# Designing a Minibinder for a Helix-Turn-Helix Protein

The target, a Burkholderiaceae helix-turn-helix domain-containing protein, possibly just one domain: MESTEITINEHGFYQFPIRDIRRLFVVLVALERTGLTSTVALEDLTGHHRHTIAGDLQRLRTELYVDISVTDGLSEKRRPVKLYELVGWGPILNREGVVAAAQATEVL

The starting binder, 75 residues long: MEREREERERREREAREAAKRFVKKDLAPLIKNPKDSEELREAIREAVEEISETDVDEMESLVIRVIRRIAERLQ

A model of the two together, with the target as the first chain:
């Protein structure tokens, strides 16, 4: 069985490999859906590892100029966490294109 | 050892081809207000050629740079 098939999880997010740029777009779509949230919640929703998600959000914010707020907050278990919120799409990315790219399942 | 190298090289070719398809099909819609123009088509051709010369470990970064470059030139 080849590992090139892209599966979809129970929340409707495709499980792209870690080097696939569509992973960034999946995380961004998930963030838009949730509003203010943590990387743990995004991990549960997307299936991507929370430390990879943190890096993806930083790249979206710093390299693609997506307007993502980062604030200090508390988790459900009252532990200190960073909270993220999509405030705006910034000057580069087109929302509809990102949504479409996050749903593009072509392998090869 | 030869089999392992051949498998790695095949995976690398597949990764490059996937990146080329992404740039050809999915990149322009990602960018706010890019003119469908000869400049855009040329930027895409340049990016496809660049993908062929780029290590697979750098592909994600390359695609991000291509997105930024096109946005800068065409917005």
């Amino acid at each position: 069985m080849e590992s090139t098939e892209i599966t979809i999880n129970e929340h409707g997010f495709y499980q792209f490999p870690i080097r696939d740029i569509r992973r960034l777009f999946v995380v961004l779509v998930a963030l838009e859906r949730t509003g203010l949230t943590s990387t743990v919640a995004l991990e549960d929703l997307t299936g991507h590892h929370r430390h990879t998600i943190a890096g993806d959000l930083q790249r979206l914010r710093t390299e693609l100029y997506v307007d993502i707020s980062v604030t200090d907050g508390l988790s459900e278990k009252r532990r200190p966490v960073k909270l993220y919120e999509l405030v705006g799409w910034g000057p580069i990315l087109n929302r509809e294109g990102v949504v479409a790219a996050a749903q593009a399942t072509e392998v090869l | 050892m030869e089999r392992e190298r051949e498998e790695r090289e095949r995976r690398e070719r597949e990764a490059r081809e996937a990146a080329k398809r992404f740039v050809k099909k999915d990149l322009a819609p990602l960018i706010k207000n890019p003119k469908d123009s000869e400049e855009l088509r040329e930027a895409i051709r340049e990016a496809v050629e660049e993908i062929s010369e780029t290590d697979v470990d750098e592909m994600e970064s390359l695609v991000i740079r291509v997105i930024r470059r096109i946005a800068e030139r065409l917005q």

The binder's helix 1 lies against target Ile21, Phe25, Val98 and the tail ending in Leu108. The following loop runs along target Gly90 to Asn94, and helix 3 covers target Ile21, Arg59 and Glu63 to Tyr65.

All structures and binding changes here are predictions, not measurements. Each round edits the binder and compares the result with the working design, the best so far.

## Round 1

Problem: We change arginine 21 to phenylalanine, phenylalanine 22 to tyrosine and valine 56 to tyrosine. On helix 1, Arg21 contacts target Glu106 and Leu108, and Phe22 target Ile21 and Arg22; loop residue Val56 grazes target Arg19. What is this likely to do to binding?

Solution: Likely diminish it greatly. Tyr22 adds a hydrogen bond to target Arg22 and Tyr56 packs on target Arg19, but Phe21 loses arginine's salt bridge and hydrogen bond. Any edit could be responsible.

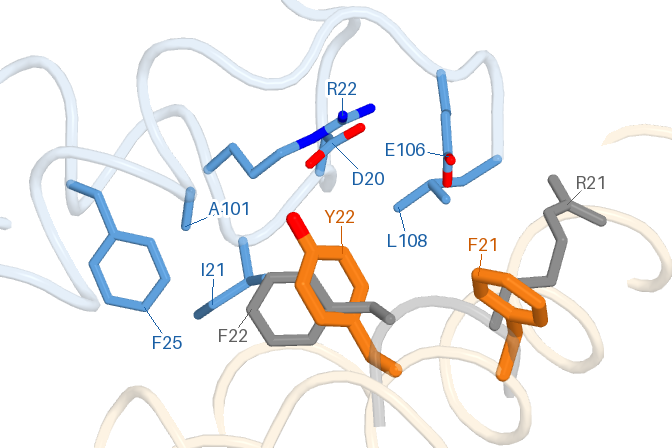
Phenylalanine 22 to tyrosine and arginine 21 to phenylalanine near target Arg22 and Leu108, with old side chains gray, new ones orange and target residues blue. The close-ups each come from a single predicted structure, whose polar contacts are dashed; some don't hold up in repeat predictions, and the text doesn't count them.

## Round 2

Problem: We change isoleucine 64 to valine, arginine 68 to methionine and glutamine 75 to methionine. On helix 3, Ile64 packs against target Ile21, Arg59, Glu63 and Leu64. Arg68 hydrogen-bonds to target Glu63 and Tyr65, and terminal Gln75 to target Pro91. How is the bound state affected?

Solution: It is predicted to be destabilised. The shorter valine misses target Ile21, and the methionines cannot replace the hydrogen bonds, perhaps outweighing Met68's broader packing.

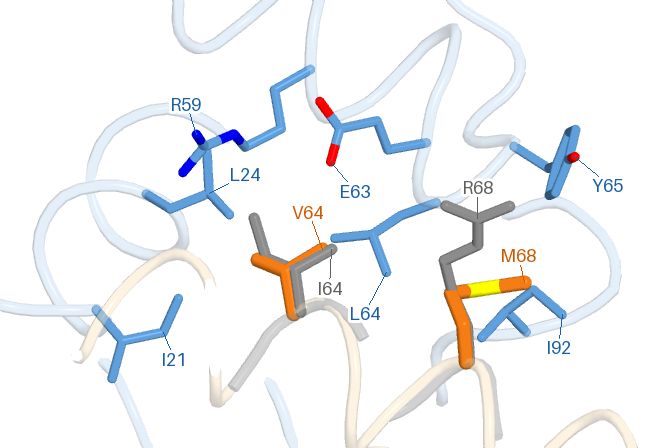
Isoleucine 64 to valine and arginine 68 to methionine near target Ile21 and Tyr65.

## Round 3

Problem: We change phenylalanine 22 to glutamate, aspartate 26 to tyrosine, arginine 68 to leucine and alanine 71 to phenylalanine. Beyond the Phe22 and Arg68 contacts above, Asp26 brushes target Ala104 and Ala71 rests on target Ile92. Does the association weaken or strengthen?

Solution: It is predicted to weaken sharply, with no reliable pose. Placing a charge against target Ile21 is one plausible cost.

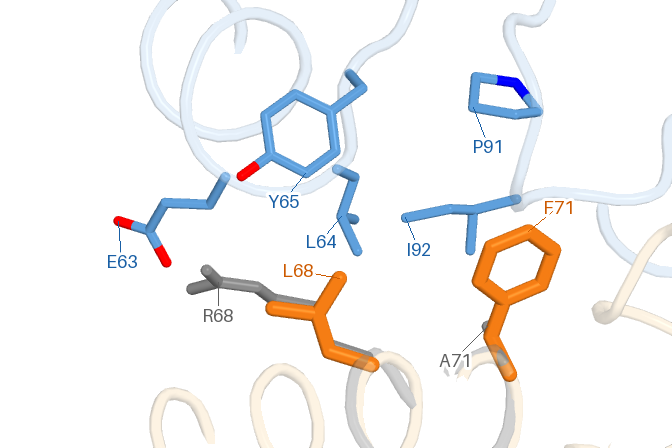
Arginine 68 to leucine and alanine 71 to phenylalanine near target Tyr65 and Ile92.

## Round 4

Problem: On helix 1, we change aspartate 26 to asparagine, proline 29 to lysine and leucine 30 to phenylalanine. Asp26 is peripheral, the backbones of Pro29 and Leu30 bond to target Asn94, and Leu30 packs on target Phe25 and Val98. Is this favourable for binding?

Solution: Unfavourable, by prediction. The backbone bonds survive, but Phe30 exchanges target Val98 for Ala101. The ring may fit this hydrophobic patch less well.

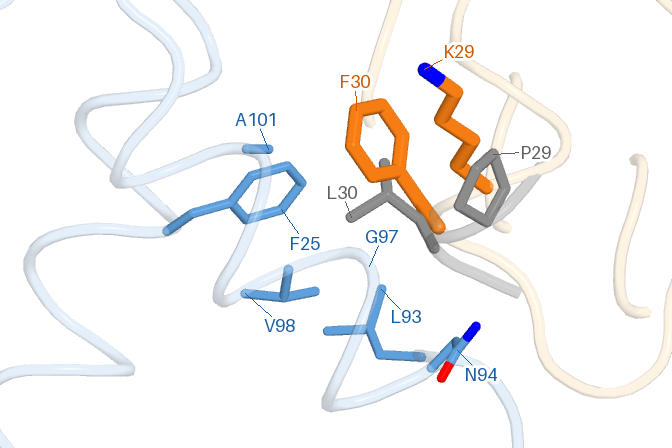
Leucine 30 to phenylalanine and proline 29 to lysine near target Phe25 and Asn94.

## Round 5

Problem: We change only isoleucine 64 to proline. Ile64 spans target Ile21, Arg59, Glu63 and Leu64. What is the likely effect on binding?

Solution: Likely diminish it. Pro64 keeps only target Arg59 and Leu64. Proline has less reach and no backbone amide hydrogen, so it probably costs both packing and helix stability.

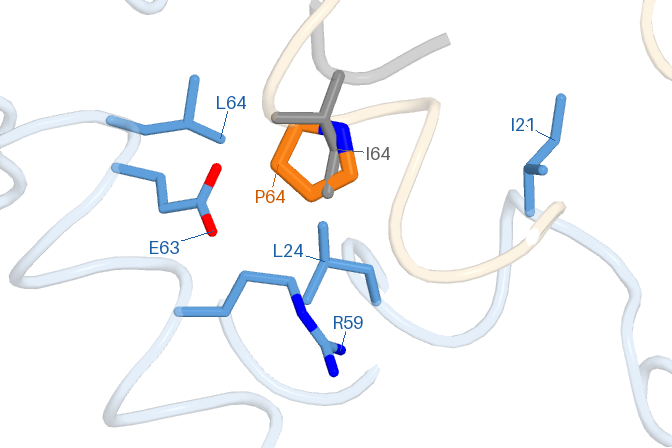
Isoleucine 64 to proline near target Ile21 and Leu64.

## Round 6

Problem: We change phenylalanine 22 to leucine, aspartate 26 to glutamate and lysine 32 to arginine. Phe22 touches target Ile21 and Arg22, and Asp26 skims target Ala104. Loop residue Lys32 bonds to the backbone of target Gly90 and Ile92, and packs along Ile92 to Asn94. How would you characterise the impact on the bound state?

Solution: The prediction is destabilisation. Leu22 loses target Arg22, while Arg32 gains a bond to target Leu93 but stops packing on Leu93 and Asn94. Similar chemistry may not mean similar fit.

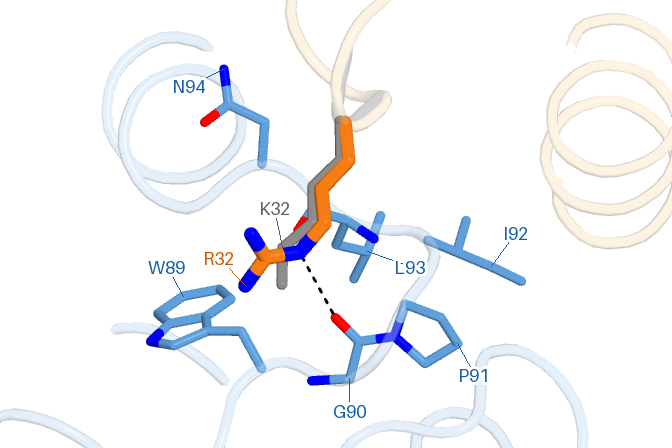
Lysine 32 to arginine beside target Gly90 to Asn94.

## Round 7

Problem: We change only arginine 68 to tyrosine. Arg68 hydrogen-bonds to target Tyr65 and the backbone of target Glu63. Does the variant weaken or strengthen the association?

Solution: It is predicted to strengthen it, and becomes the working design. Tyr68 gives up those bonds and packs on target Tyr65. Elsewhere Phe22 reaches target Leu108 and Leu30 reaches target Gly97, so the gain may reflect the whole binder settling differently.

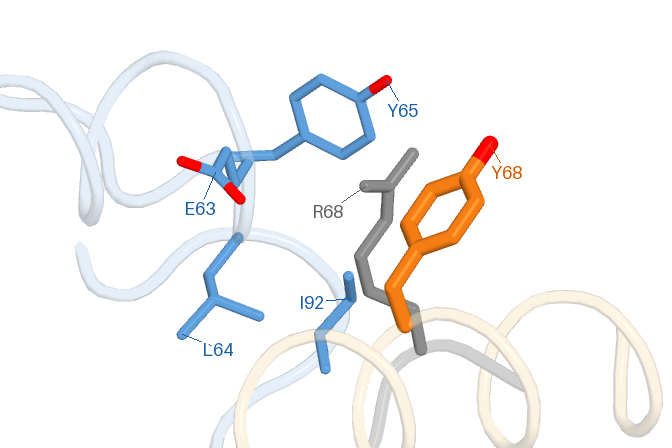
Arginine 68 to tyrosine near target Glu63 and Tyr65.

## Round 8

Problem: We change alanine 18 to methionine, arginine 21 to aspartate and leucine 30 to valine. Ala18 and Arg21 touch target Leu108; Leu30 packs on target Phe25, Gly97 and Val98. Is this favourable or unfavourable for binding?

Solution: Strongly unfavourable in the prediction. No dependable complex emerges, so there are no contacts to explain why.

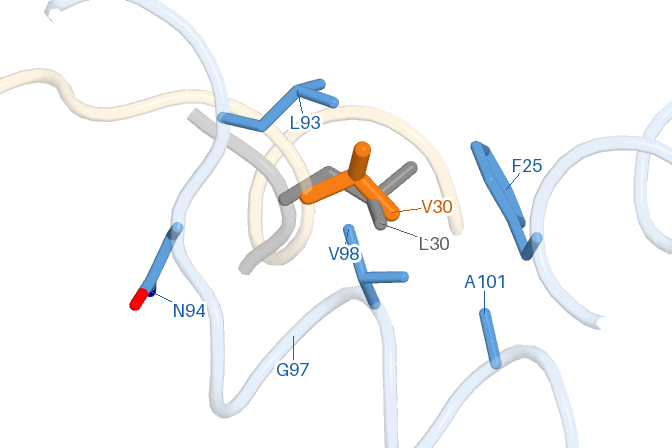
Leucine 30 to valine near target Phe25 and Val98.

## Round 9

Problem: We change glutamate 17 to arginine, asparagine 33 to glycine and alanine 71 to histidine. Neither Glu17, on helix 1, nor loop residue Asn33 steadily contacts the target; Ala71 touches target Ile92. What is this likely to do to binding?

Solution: Likely enhance it, and all three edits carry forward. His71 covers target Pro91 as well as Ile92. That wider packing may help, though Arg17 and Gly33, still without steady contacts, could act indirectly.

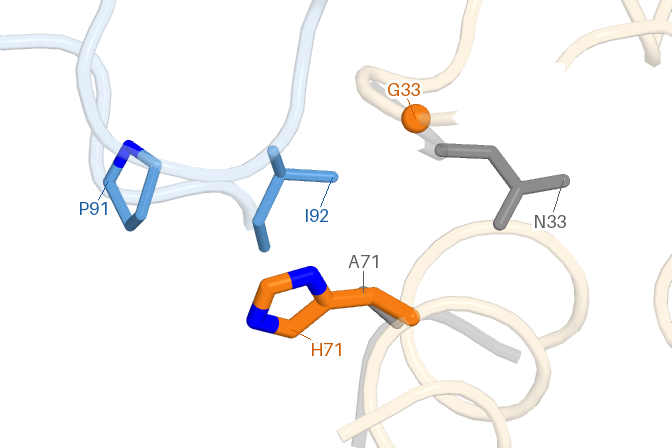
Alanine 71 to histidine and asparagine 33 to glycine, with target Pro91 and Ile92.

## Round 10

Problem: We change alanine 18 to methionine, aspartate 26 to glutamine, proline 29 to serine and glutamate 60 to valine. Ala18 touches target Leu108, and Pro29 bonds to target Asn94. Asp26 lies near target Glu106, while Glu60, on helix 3, packs on target Ile21 near Asp56. How does the bound state respond?

Solution: It is predicted to be stabilised, giving a new working design. Met18 adds target Asp20, Gln26 packs on target Ala101, and Ser29 and Val60 keep the Asn94 and Ile21 contacts. Removing acids from acidic surroundings probably eases repulsion, though no edit is isolated.

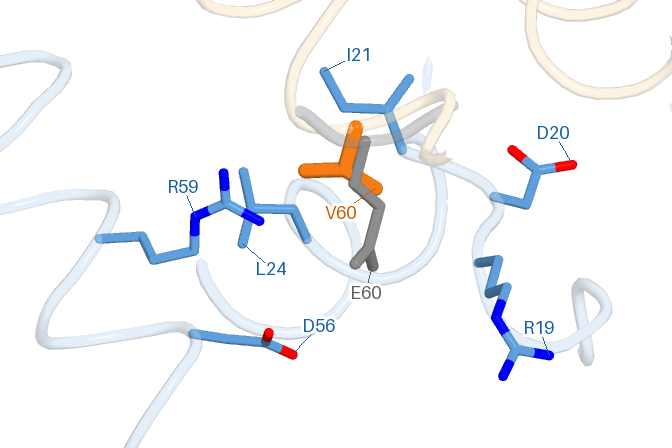
Glutamate 60 to valine near target Ile21 and Asp56.

## Round 11

Problem: We change tyrosine 68 to arginine, the starting residue. Tyr68 packs on target Tyr65. Does the association weaken or strengthen?

Solution: Neither, by prediction, so Tyr68 stays. Arg68 recovers its hydrogen bonds to target Glu63 and Tyr65. Tyrosine's earlier advantage apparently depends on the surrounding design.

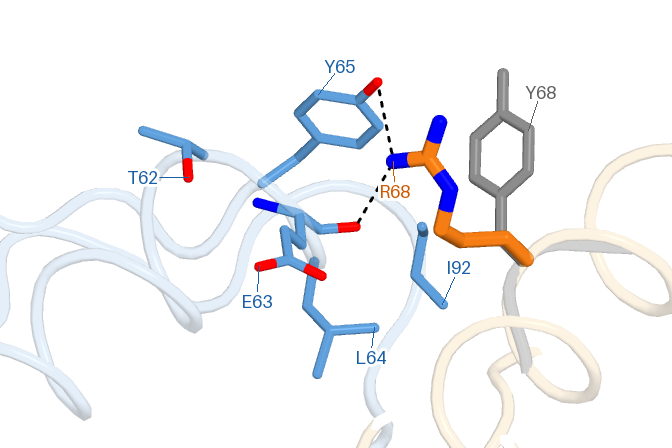
Tyrosine 68 to arginine near target Glu63 and Tyr65.

## Round 12

Problem: We change methionine 18 to tyrosine, phenylalanine 22 to glutamine, lysine 25 to arginine and serine 61 to aspartate. Met18 touches target Asp20 and Leu108; Phe22 now spans target Ile21, Arg22, Phe25, Ala101 and Leu108. Lys25 grazes target Glu106, and Ser61 bonds to target Arg59. Is this favourable for binding?

Solution: It looks highly unfavourable. Arg25 and Asp61 form salt bridges with target Glu106 and Arg59, but Gln22 retains only target Leu108. The lost aromatic packing probably outweighs the new charge pairs.

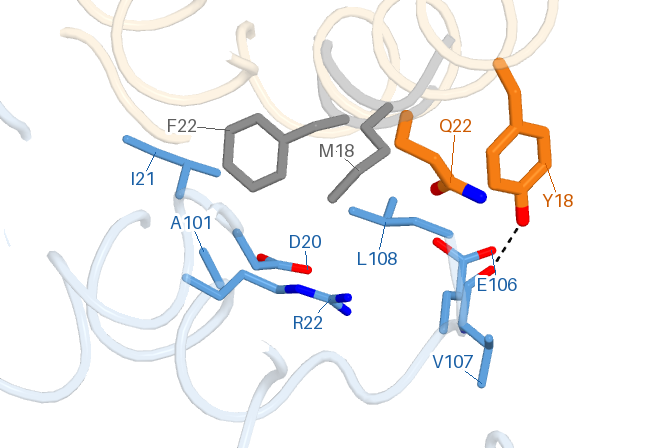
Phenylalanine 22 to glutamine and methionine 18 to tyrosine near target Ile21 and Leu108.

## Round 13

Problem: We change methionine 18 to leucine, lysine 32 to proline, isoleucine 64 to valine and histidine 71 to asparagine. Met18 touches target Asp20 and Leu108, Ile64 target Glu63 and Leu64, and both Lys32 and His71 the target loop around Ile92. What is binding likely to do?

Solution: Likely fall steeply, with no trustworthy pose. Proline 32 cannot donate hydrogen bonds as lysine does, which may contribute.

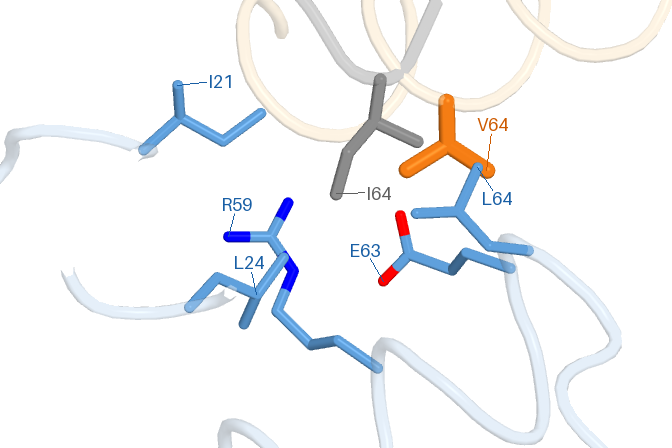
Isoleucine 64 to valine near target Glu63 and Leu64, laid onto the earlier design's pose.

## Round 14

Problem: We change arginine 21 to aspartate, leucine 30 to valine and valine 56 to alanine. Arg21 packs on target Leu108 and Leu30 on target Phe25 and Val98; Val56 has no steady partner. How would you characterise the impact on the bound state?

Solution: It is predicted to be essentially unaltered, and the working design stays. Asp21 and Val30 keep those contacts, and Ala56's backbone bonds to target Arg19. Round 8's loss included the first two edits, so context evidently matters.

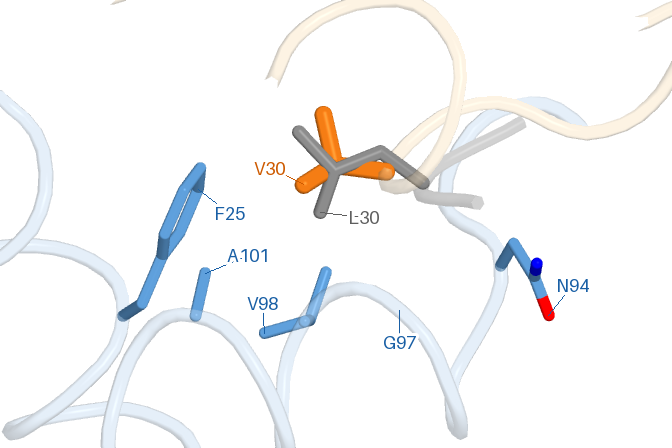
Leucine 30 to valine near target Phe25 and Val98.

## Round 15

Problem: We change arginine 21 to tyrosine, phenylalanine 22 to isoleucine, glutamate 58 to tyrosine and isoleucine 64 to aspartate. Arg21 and Phe22 share target Leu108, loop residue Glu58 pairs with target Arg59, and Ile64 packs on target Glu63 and Leu64. Does this weaken or strengthen the association?

Solution: It is predicted to weaken it greatly, leaving the pose uncertain. Asp64 would put an acid beside target Glu63, one of several possible costs.

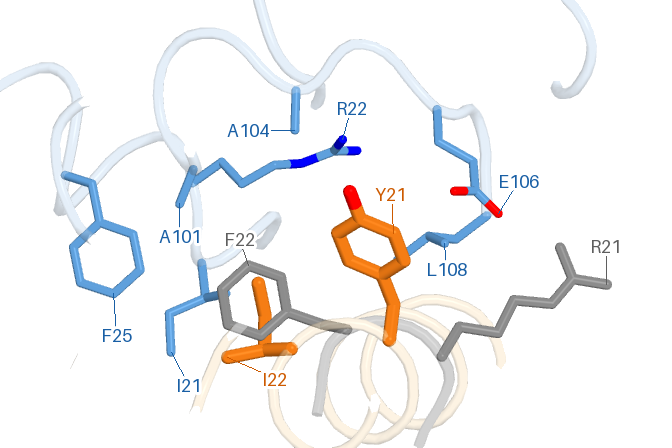
Phenylalanine 22 to isoleucine and arginine 21 to tyrosine near target Phe25 and Leu108.

## Round 16

Problem: We change glutamine 26 to glycine, glutamate 58 to glycine, serine 61 to methionine and isoleucine 67 to valine. Gln26 touches target Ala101, Glu58 and Ser61 engage target Arg59, and Ile67 packs on target Leu64. Is this favourable or unfavourable for binding?

Solution: Very unfavourable, by prediction, with no settled pose. Target Arg59 would lose its polar partners, and glycine may loosen helix 1.

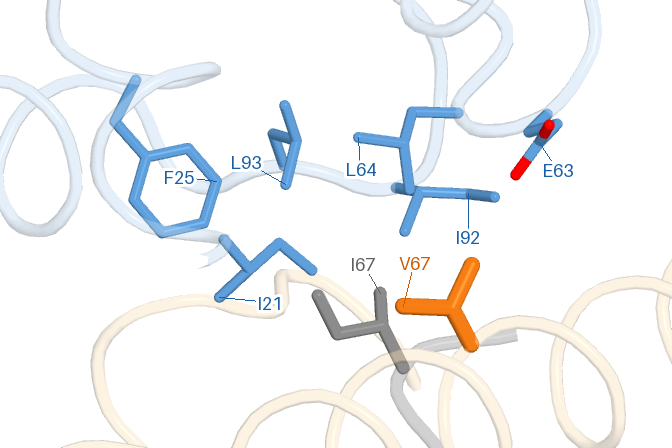
Isoleucine 67 to valine near target Leu64 and Ile92.

## Round 17

Problem: We change lysine 32 to valine, lysine 35 to asparagine and valine 60 to isoleucine. Lys32 lies along target Gly90 to Asn94, nearby Lys35 brushes target Asn94, and Val60 touches target Ile21. What is the likely effect on binding?

Solution: Likely a large loss. Ile60 keeps its contact, but Val32 and Asn35 have no steady partners, and Ser29's bond to target Asn94 disappears. Losing lysine 32's reach probably loosens the loop's hold.

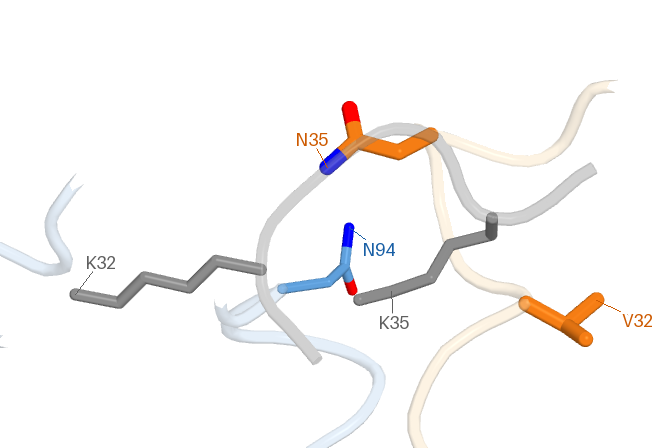
Lysine 32 to valine and lysine 35 to asparagine near target Asn94, with the old binder laid onto the new pose.

## Round 18

Problem: We change arginine 21 to lysine, leucine 30 to serine and isoleucine 31 to threonine. Arg21 touches target Leu108, Leu30 packs on target Phe25 and Val98, and loop residue Ile31 skims target Ile92 and Asn94. How does the bound state fare?

Solution: It is predicted to be severely destabilised, without a convincing pose. Small, polar serine probably leaves the hydrophobic patch poorly covered.

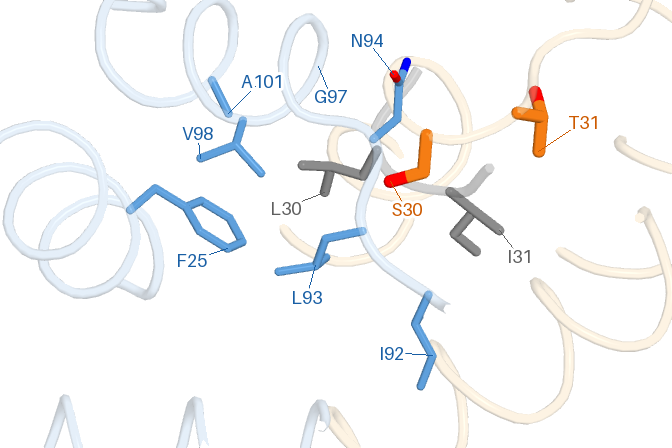
Leucine 30 to serine and isoleucine 31 to threonine near target Phe25 and Val98, laid onto the earlier design's pose.

## Round 19

Problem: We change leucine 30 to methionine, isoleucine 31 to histidine, valine 60 to tryptophan and isoleucine 67 to tyrosine. Leu30 and Ile31 sit as just described; Val60 touches target Ile21, and Ile67 target Leu64. Does the association weaken or strengthen?

Solution: It is expected to weaken greatly, and no pose is credible. The bulky rings may crowd helix 3 away from the target.

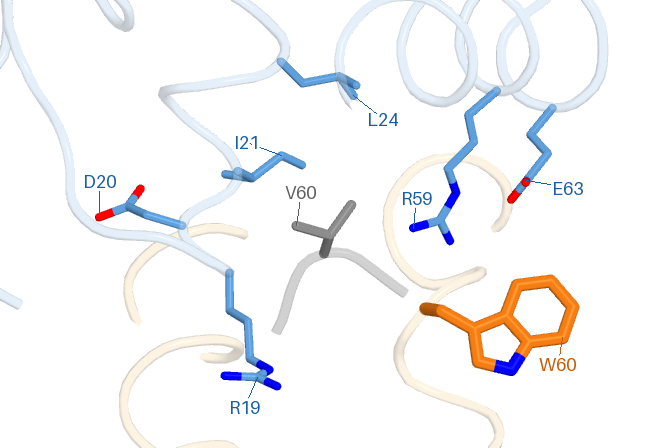
Valine 60 to tryptophan near target Ile21 and Arg59, laid onto the earlier design's pose.

## What the target wants

The best design, from round 10, carries the edits of rounds 7, 9 and 10: MEREREERERREREARRMAKRFVKKQLASLIKGPKDSEELREAIREAVEEISETDVDEMVSLVIRVIYRIHERLQ

Its interface is confidently modelled, and it is predicted to bind far better than the start.

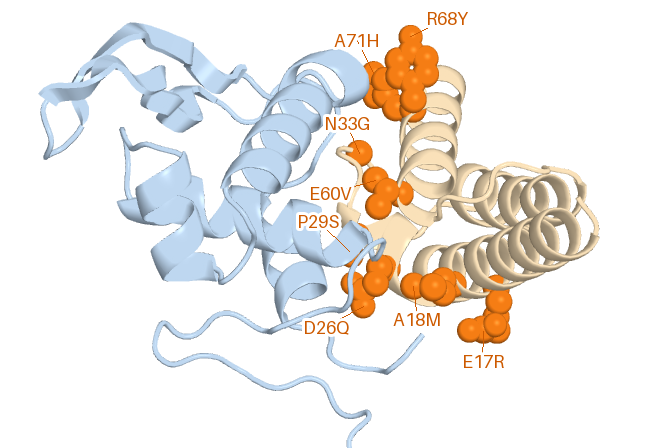
The final complex, target pale blue and binder pale orange, with side chains that differ from the start as orange spheres.

The predictions favour hydrophobic coverage, although most evidence comes from combined edits. On helix 1, that means Phe22 spanning target Ile21, Phe25 and Leu108, and leucine, or in one setting valine, at 30 against target Phe25 and Val98. On helix 3, it means aliphatic side chains at 60, 63, 64 and 67 over target Ile21 and Leu64.

Around this core, they favour Lys32 along the target's Gly90 to Asn94 loop, His71 on target Pro91 and Ile92, and polar partners at 58 and 61 for target Arg59. Binder position 68 accepts tyrosine or arginine, and neutral residues appear to suit 26 and 60, near the target's acids.

The predictions argue against proline at 64 and, less directly, against replacing Phe22 or Lys32, putting polar residues at 30 or 64, placing bulky rings at 60 and 67, or trading core packing for salt bridges.